A nanobody against a probable archaeal thymidylate kinase

A tryptophan on a β-strand, flanked by helices and loops, is the most distinctive residue of this site on a probable thymidylate kinase from Archaea. The binder is a nanobody (VHH). All structures and effects on binding described here are computed, not measured.

Target sequence: MFIVFEGIDGSGKTTQSGLLAKKLNAFWTCEPSNSSVGKLIREILSGKIKVDDKTLALLFAADRVEHTKLIKEELKRRDVVCDRYLYSSIAYQSIAGVDEDFIKSINRYALKPDVVFLLIVDIETALKRVKTKDIFEKKDFLEKVQNKYLELAEEYNFIVIDTTKKSINEIHKEILEYLKEYNKVYKL

Starting nanobody: QVQLVESGGGSVQAGGSLRLSCAASGNTDLILAMGWFRQAPGKEREGVAALLYGSTQPYYADSVKGRFTVSLDNAKNTVYLQMNSLKPEDTALYYCAASNTAFFEGPLEPEKYDYWGQGTQVTVSA

Folding the sequences together gives this model.
């Protein structure tokens, strides 16, 4: 199975994706990837390098094309759990002002996930958890991004989990319960 | 609560080998990373090697690449550090660390880790 975790920083997505990958003995990966393109994206997100918003969207798409090859290869022998994917590009880049149809078009080669978990969180709680800020870590922007994620959840049928006031273990158990129900419905 | 117990430290001549072990106990199901750190007298604690659970890609400090190997026994909740071709500058107190916070960047940064062992001494004589 190809499983994707989405959400704003501070939502718990990275921790929960790691716990699931450990539980499933899956390949645990993320975007931006560890590629040279992924490293360039991280420099842009830190504010070290400035580029046009459309350039950033294209760089994410380019990184994802190469990362998809790795994901497909790993899926031949194990599940894959990915922290951020296509839906991060749509949510963050569209709120940053890039045309959504453009973002979708440049990502048309993206592999479709079997399951997407959207972790949502109270914005003020998320801001307290995040110690390193990138160019997207402002309150008003994050509210718009999370609202965009909720729109995508309806469009792409994400499993939405509110992480506010829940422990790490409670959220992990909830994720496992959803996967158990997913497997009963779609694997039969 | 996670408890970490290091073992396998000792004295060896330069060029020798040691194998460190770190056994984790308690609520280990939530551990996402384990690493080895070291501190020489009068120096700051530095990262040596680390593993992220669910990944097969270990991380090493440049000073130990090709000489040290980190590995994980999931069944025993034990991380190992095989140290070969030891040098006098490898002399330090070696700490095991674990994290229940996930990260893809900075696996050799001490501030990423929530739990620490008491350390085991490694002494390499000329």
């Amino acid at each position: 199975m190809f499983i994707v975790f989405e959400g704003i920083d501070g939502s718990g997505k990275t921790t929960q994706s790691g716990l699931l990958a450990k539980k499933l003995n899956a390949f645990w990966t993320c975007e931006p990837s560890n590629s040279s393109v992924g490293k360039l994206i991280r420099e842009i997100l830190s504010g070290k390098i400035k580029v046009d918003d459309k350039t950033l969207a294209l760089l994410f798409a380019a990184d994802r094309v190469e990362h998809t090859k790795l994901i497909k290869e790993e899926l031949k022998r194990r599940d894959v759990v990915c922290d951020r994917y296509l839906y991060s590009s749509i949510a963050y880049q569209s709120i940053a002002g890039v045309d959504e149809d453009f973002i979708k078009s440049i990502n048309r080669y993206a592999l479709k996930p079997d399951v997407v978990f959207l972790l949502i969180v109270d914005i003020e709680t998320a801001l307290k958890r995040v110690k390193t800020k990138d160019i997207f870590e402002k309150k008003d922007f994050l509210e718009k991004v999370q609202n965009k994620y909720l729109e995508l959840a309806e469009e792409y049928n994400f499993i939405v989990i509110d992480t506010t006031k829940k422990s790490i273990n409670e959220i992990h158990k909830e994720i496992l319960e959803y996967l158990k129900e997913y497997n009963k419905v779609y694997k039969l | 609560q996670v408890q970490l117990v290091e073992s396998g430290g000792g004295s060896v001549q330069a060029g020798g080998s040691l194998r460190l072990s770190c056994a984790a106990s308690g609520n280990t199901d939530l551990i996402l990373a384990m690493g080895w750190f070291r501190q020489a007298p009068g120096k700051e604690r530095e990262g040596v090697a680390a593993l992220l659970y669910g990944s097969t890609q270990p991380y090493y400090a440049d000073s130990v690449k090709g000489r040290f190997t980190v590995s994980l026994d999931n069944a025993k909740n034990t991380v190992y550090l095989q140290m070969n071709s030891l040098k006098p500058e490898d002399t330090a107190l070696y700490y095991c660390a674990a994290s229940n916070t996930a990260f893809f960047e900075g696996p050799l940064e001490p501030e990423k880790y929530d739990y620490w062992g008491q350390g085991t001494q490694v002494t390499v004589s000329a």

Numbering is sequential along each chain and follows no antibody scheme. Initially, CDR1 lies against target helix residues T15, G18, L19 and K22. In CDR2, G54 forms a backbone-to-backbone hydrogen bond with the target tryptophan, W28. In CDR3, A102 and F104 also contact W28, and E105 forms a salt bridge with target R42.

(1) S55G, F104H and P107L together rank better than the start and are carried forward. In CDR3, F104 touches target T14, W28, T29, C30 and D83; histidine keeps W28 and C30 and hydrogen-bonds to D83. A polar ring plausibly suits that carboxylate, but its contribution is not isolated. Binder positions 55 and 107 make no steady contact before or after.

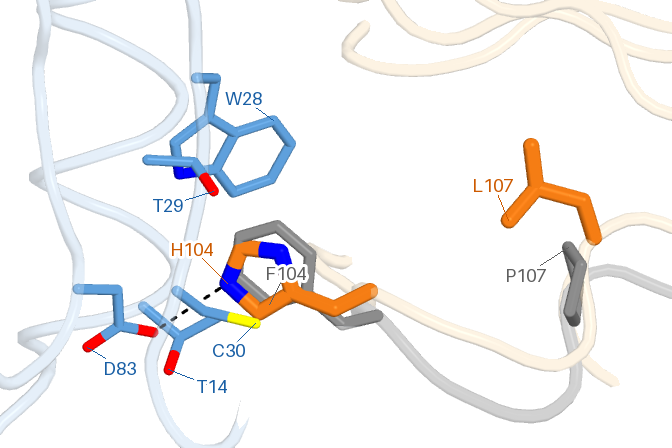
F104H and P107L near target T14, W28, C30 and D83, with old side chains gray, new ones orange and target residues blue. Only one of the repeated predictions is pictured each time, with dashes for its possible hydrogen bonds; only those that persist from model to model count as bonds in the text.

(2) D29M, I31T and L32Y, all in CDR1, rank far worse than the best design so far and are dropped. Beforehand, the backbones of D29 and I31 hydrogen-bond to target K22, and L32 rests on target G18 and L19. The variant cannot be placed reliably. Tyrosine may be too bulky against the helix, although either accompanying substitution could instead distort the loop.

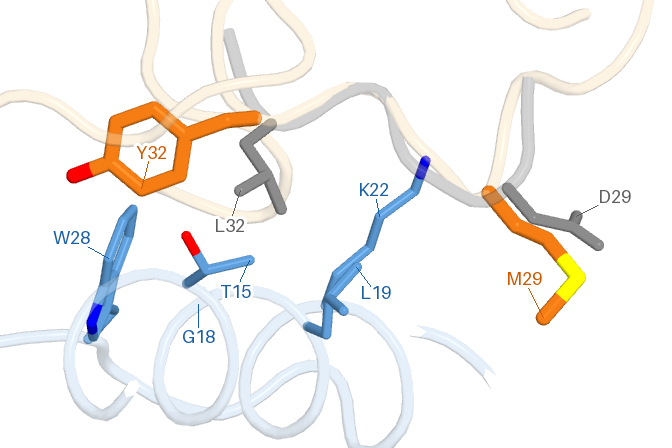
L32Y and D29M, laid onto the earlier design's pose, near target G18, L19 and K22.

(3) With L52R and H104F, predicted affinity is essentially unchanged, so variant 1 stands. In CDR2, arginine preserves the leucine's contact with target W28 and adds a hydrogen bond to its backbone. Phenylalanine regains its broader contacts but gives up the bond to target D83. The two effects may be small or may cancel.

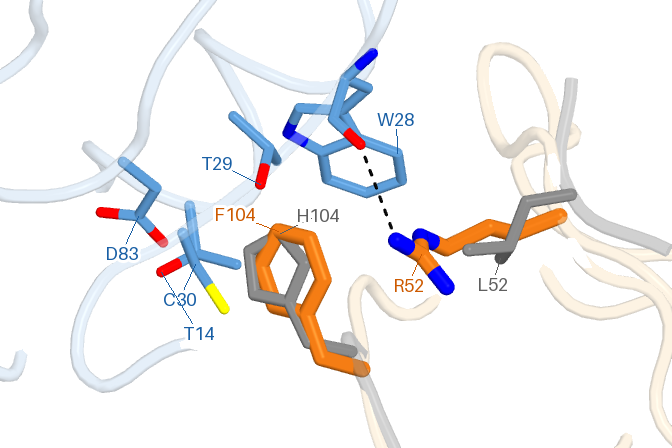
H104F and L52R beside target W28, C30 and D83.

(4) The variant with T56S and H104F is superior by the score and becomes the best design so far. In CDR2, S56 meets target F27, whereas threonine has no steady partner. F104 makes the same contacts as in variant 3, and binder L32 now reaches target W28. The contrast with variant 3 suggests that serine helps, that the arginine there carries a cost, or both.

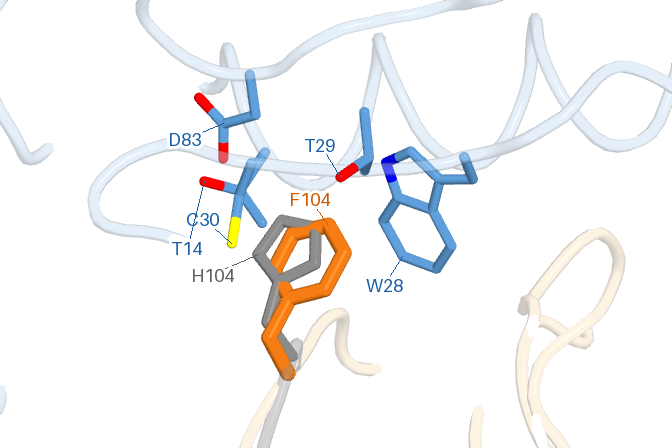
H104F among target T14, W28, T29, C30 and D83.

(5) G54L and E105D make predicted affinity fall sharply and are discarded. In variant 4, G54 pairs with the backbone of target W28 and E105 with the charge of target R42; afterward, the binding mode is uncertain. Leucine may crowd the close approach to the strand, and the shorter aspartate may reach the arginine poorly.

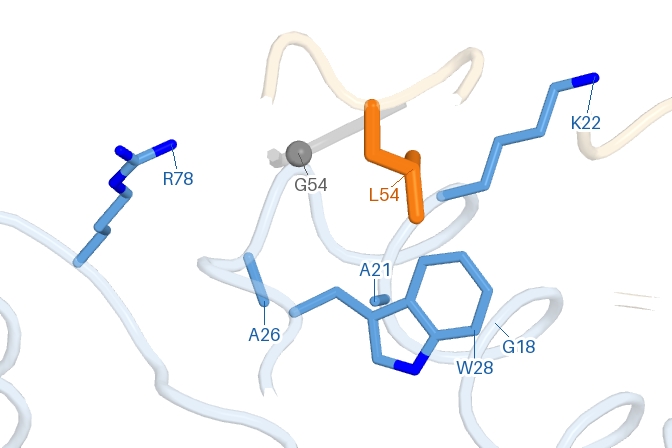
G54L near target A21, K22, A26 and W28.

(6) L32S and Y59K rank far worse, leaving variant 4 in place. L32 covers target G18, L19 and W28, while Y59 in CDR2 only grazes target N34. No dependable complex emerges for the variant. A small polar serine would cover the leucine's nonpolar patch poorly, though the lysine may also contribute.

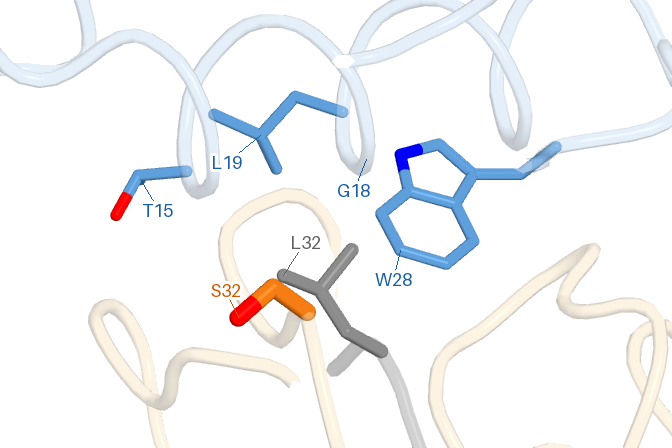
L32S facing target T15, G18, L19 and W28.

(7) The pair T28Q and G55F is far inferior by the score and is not kept. Binder T28 hydrogen-bonds through its backbone to target K22, and G55 in CDR2 skims target F27, W28 and R78. The variant's placement is unresolved, so crowding by the new phenyl ring is only a possible explanation.

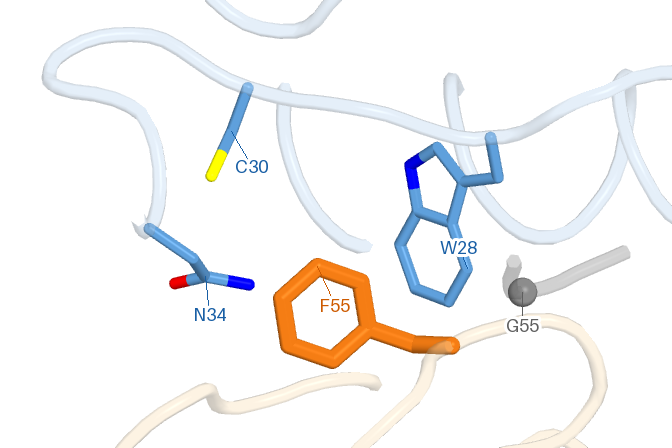
G55F near target W28, C30 and N34.

(8) With Q57E and F104H, predicted affinity rises over variant 4, and both are retained. H104 lies against target W28, C30 and D83 and restores the hydrogen bond to D83, while binder L32 gains contact with target K22. Position 57 in CDR2 has no steady partner in either form. The result again suggests that histidine suits the carboxylate, but an indirect effect of glutamate remains possible.

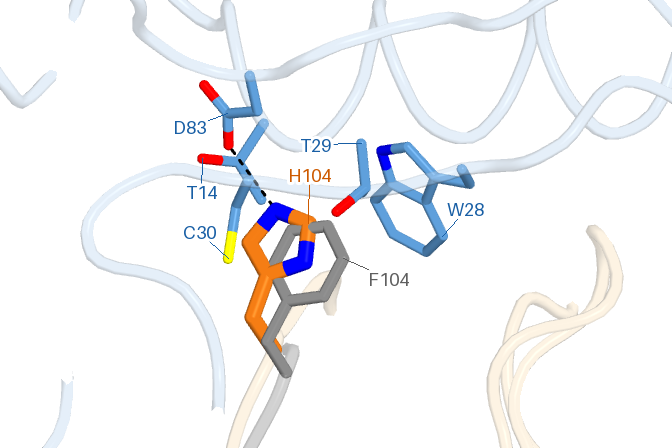
F104H beside target W28, C30 and D83.

(9) G55D, H104F and E105W rank far worse than variant 8 and are set aside. W105 spreads over target C30, S33, N34 and R42 but forfeits the salt bridge. F104 loses the bond to target D83, D55 only brushes target W28, and binder L32 leaves target K22. Lost polar interactions or a carboxylate beside the strand could outweigh the added packing.

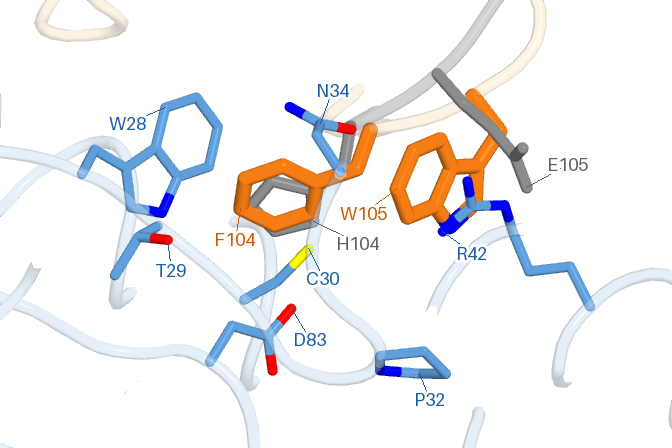
H104F and E105W with target W28, C30, N34, R42 and D83.

(10) L32V and L52M lower predicted affinity steeply, so variant 8 remains the best design so far. Methionine keeps the contact with target W28. Valine holds target G18 and L19 but no longer reaches K22 or W28, suggesting that leucine's length matters. Elsewhere, hydrogen bonds from binder Y59 to target N34 and from binder H104 to target D83 disappear, as does the contact of binder A102 with target T15.

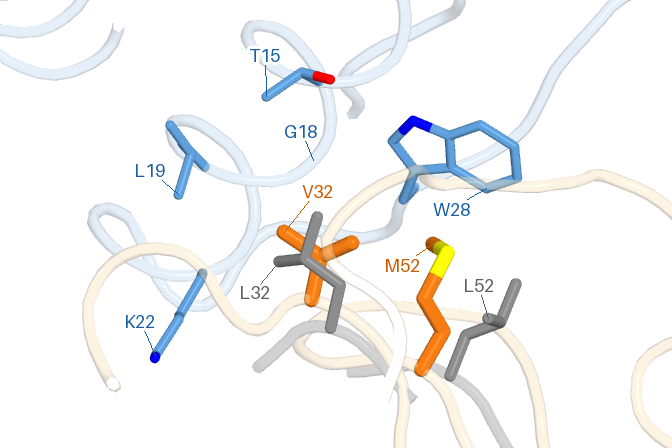
L32V and L52M near target G18, L19, K22 and W28.

(11) Y59N and E105Y rank better and are carried forward. N59 loses the hydrogen bond to target N34. In place of the salt bridge, Y105 rests against target C30, N34 and R42, and hydrogen-bonds to R42 and the backbone of P32, S33 and N34. A ring bearing a hydroxyl appears to suit this loop, making bonds that the tryptophan of variant 9 lacks, although neither substitution is tested alone.

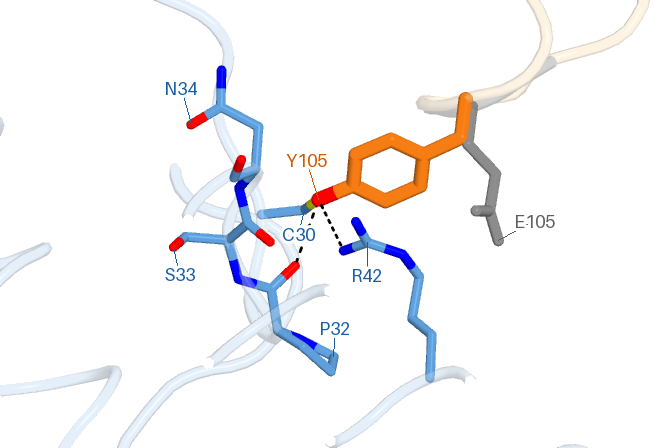
E105Y with target C30, P32, S33, N34 and R42.

(12) The combination of D29Y and Y53M is far inferior to variant 11 by the score and is dropped. Y29 exchanges a backbone hydrogen bond to target K22 for contact with target L19 and N169. In CDR2, M53 still touches K22. Binder L32 loses K22, G54 loses its bond to target W28, and S56 leaves target F27, suggesting that both loops shift.

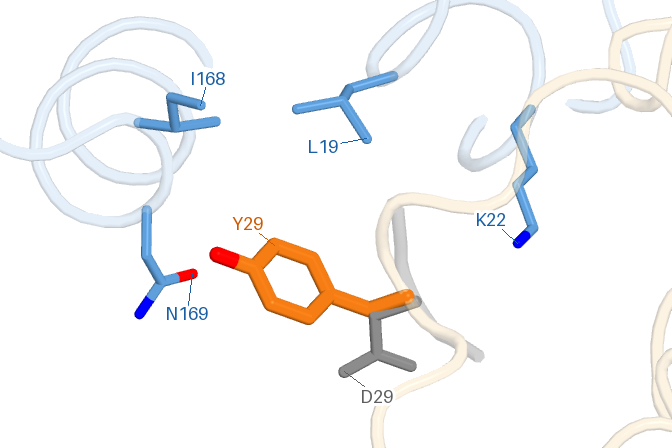
D29Y near target L19, K22, I168 and N169.

(13) L52F and G55T rank far worse, and variant 11 stands. F52 still meets target W28, while T55 retains only a glancing contact with it. Binder L32 loses W28, and Y105 loses its contact with target C30 and its bond to target P32. Added bulk in CDR2 may displace the neighboring loops.

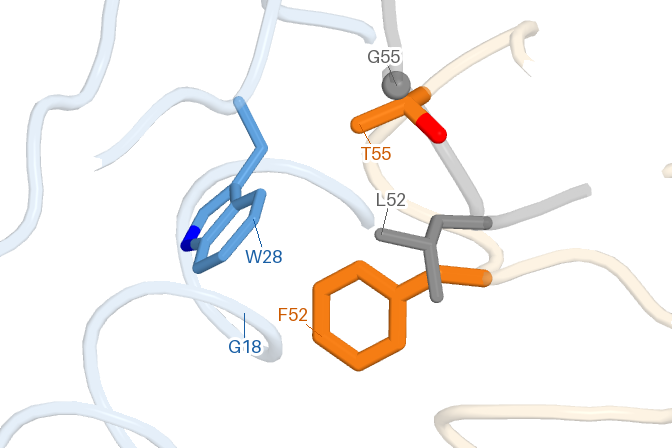
G55T and L52F beside target G18 and W28.

(14) With L30I and G55R, predicted affinity falls sharply, and neither is kept. Binder L30 originally leans on target L19, and G55 sits lightly against the strand. The variant has no trustworthy modelled arrangement. Arginine may lack room or be repelled by target R78, and branched isoleucine may fit the helix less well.

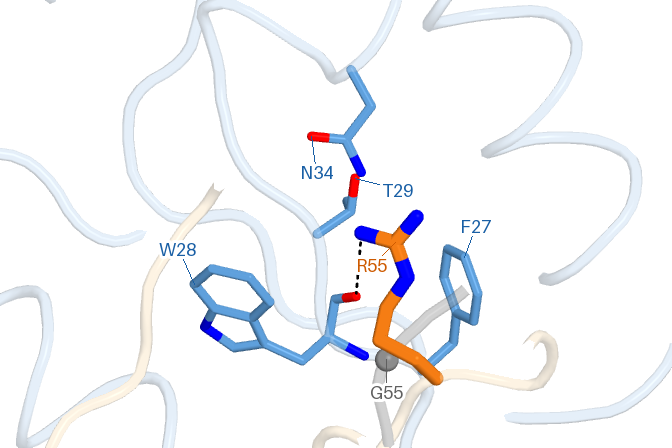
G55R near target F27, W28, T29 and N34.

(15) G54A and G55N rank far worse and are discarded. A54 touches target A21 but loses the backbone pairing with W28, while N55 contacts target F27 and bonds to the W28 backbone. Binder L32 loses W28, S56 loses F27, and A102 trades target T14 for W28. The new contacts apparently fail to replace the close fit that two glycines allow.

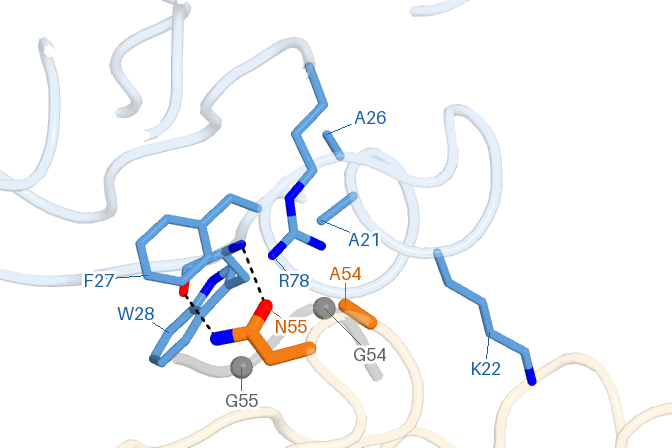
G54A and G55N with target A21, F27 and W28.

Variant 11 is the best overall and ranks far better than the start, with a confidently predicted interface. It carries S55G, T56S, Q57E, Y59N, F104H, E105Y and P107L.

Final nanobody: QVQLVESGGGSVQAGGSLRLSCAASGNTDLILAMGWFRQAPGKEREGVAALLYGGSEPNYADSVKGRFTVSLDNAKNTVYLQMNSLKPEDTALYYCAASNTAFHYGLLEPEKYDYWGQGTQVTVSA

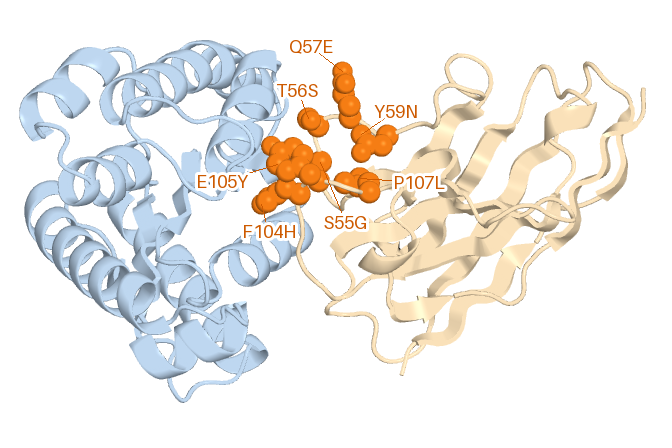
The final complex, with the target pale blue, the binder pale orange and side chains that differ from the start as orange spheres.

The predictions favor a binder whose CDR1 backbone, at positions 28, 29 and 31, hydrogen-bonds to target K22, with leucines at 30 and 32 covering the helix and L32 extending to target W28. In CDR2, they favor L52 against W28, Y53 against K22, and a compact G54, G55 and S56 segment that allows backbone pairing with the strand. In CDR3, they favor polar rings: histidine at 104 toward target D83, although phenylalanine is also accommodated, and tyrosine at 105 toward target R42 and the P32 to N34 loop. They disfavor enlarging either glycine, replacing L32, or gaining local contacts at the expense of the backbone hydrogen bonds. Because every variant combines substitutions, these preferences for individual positions remain inferences.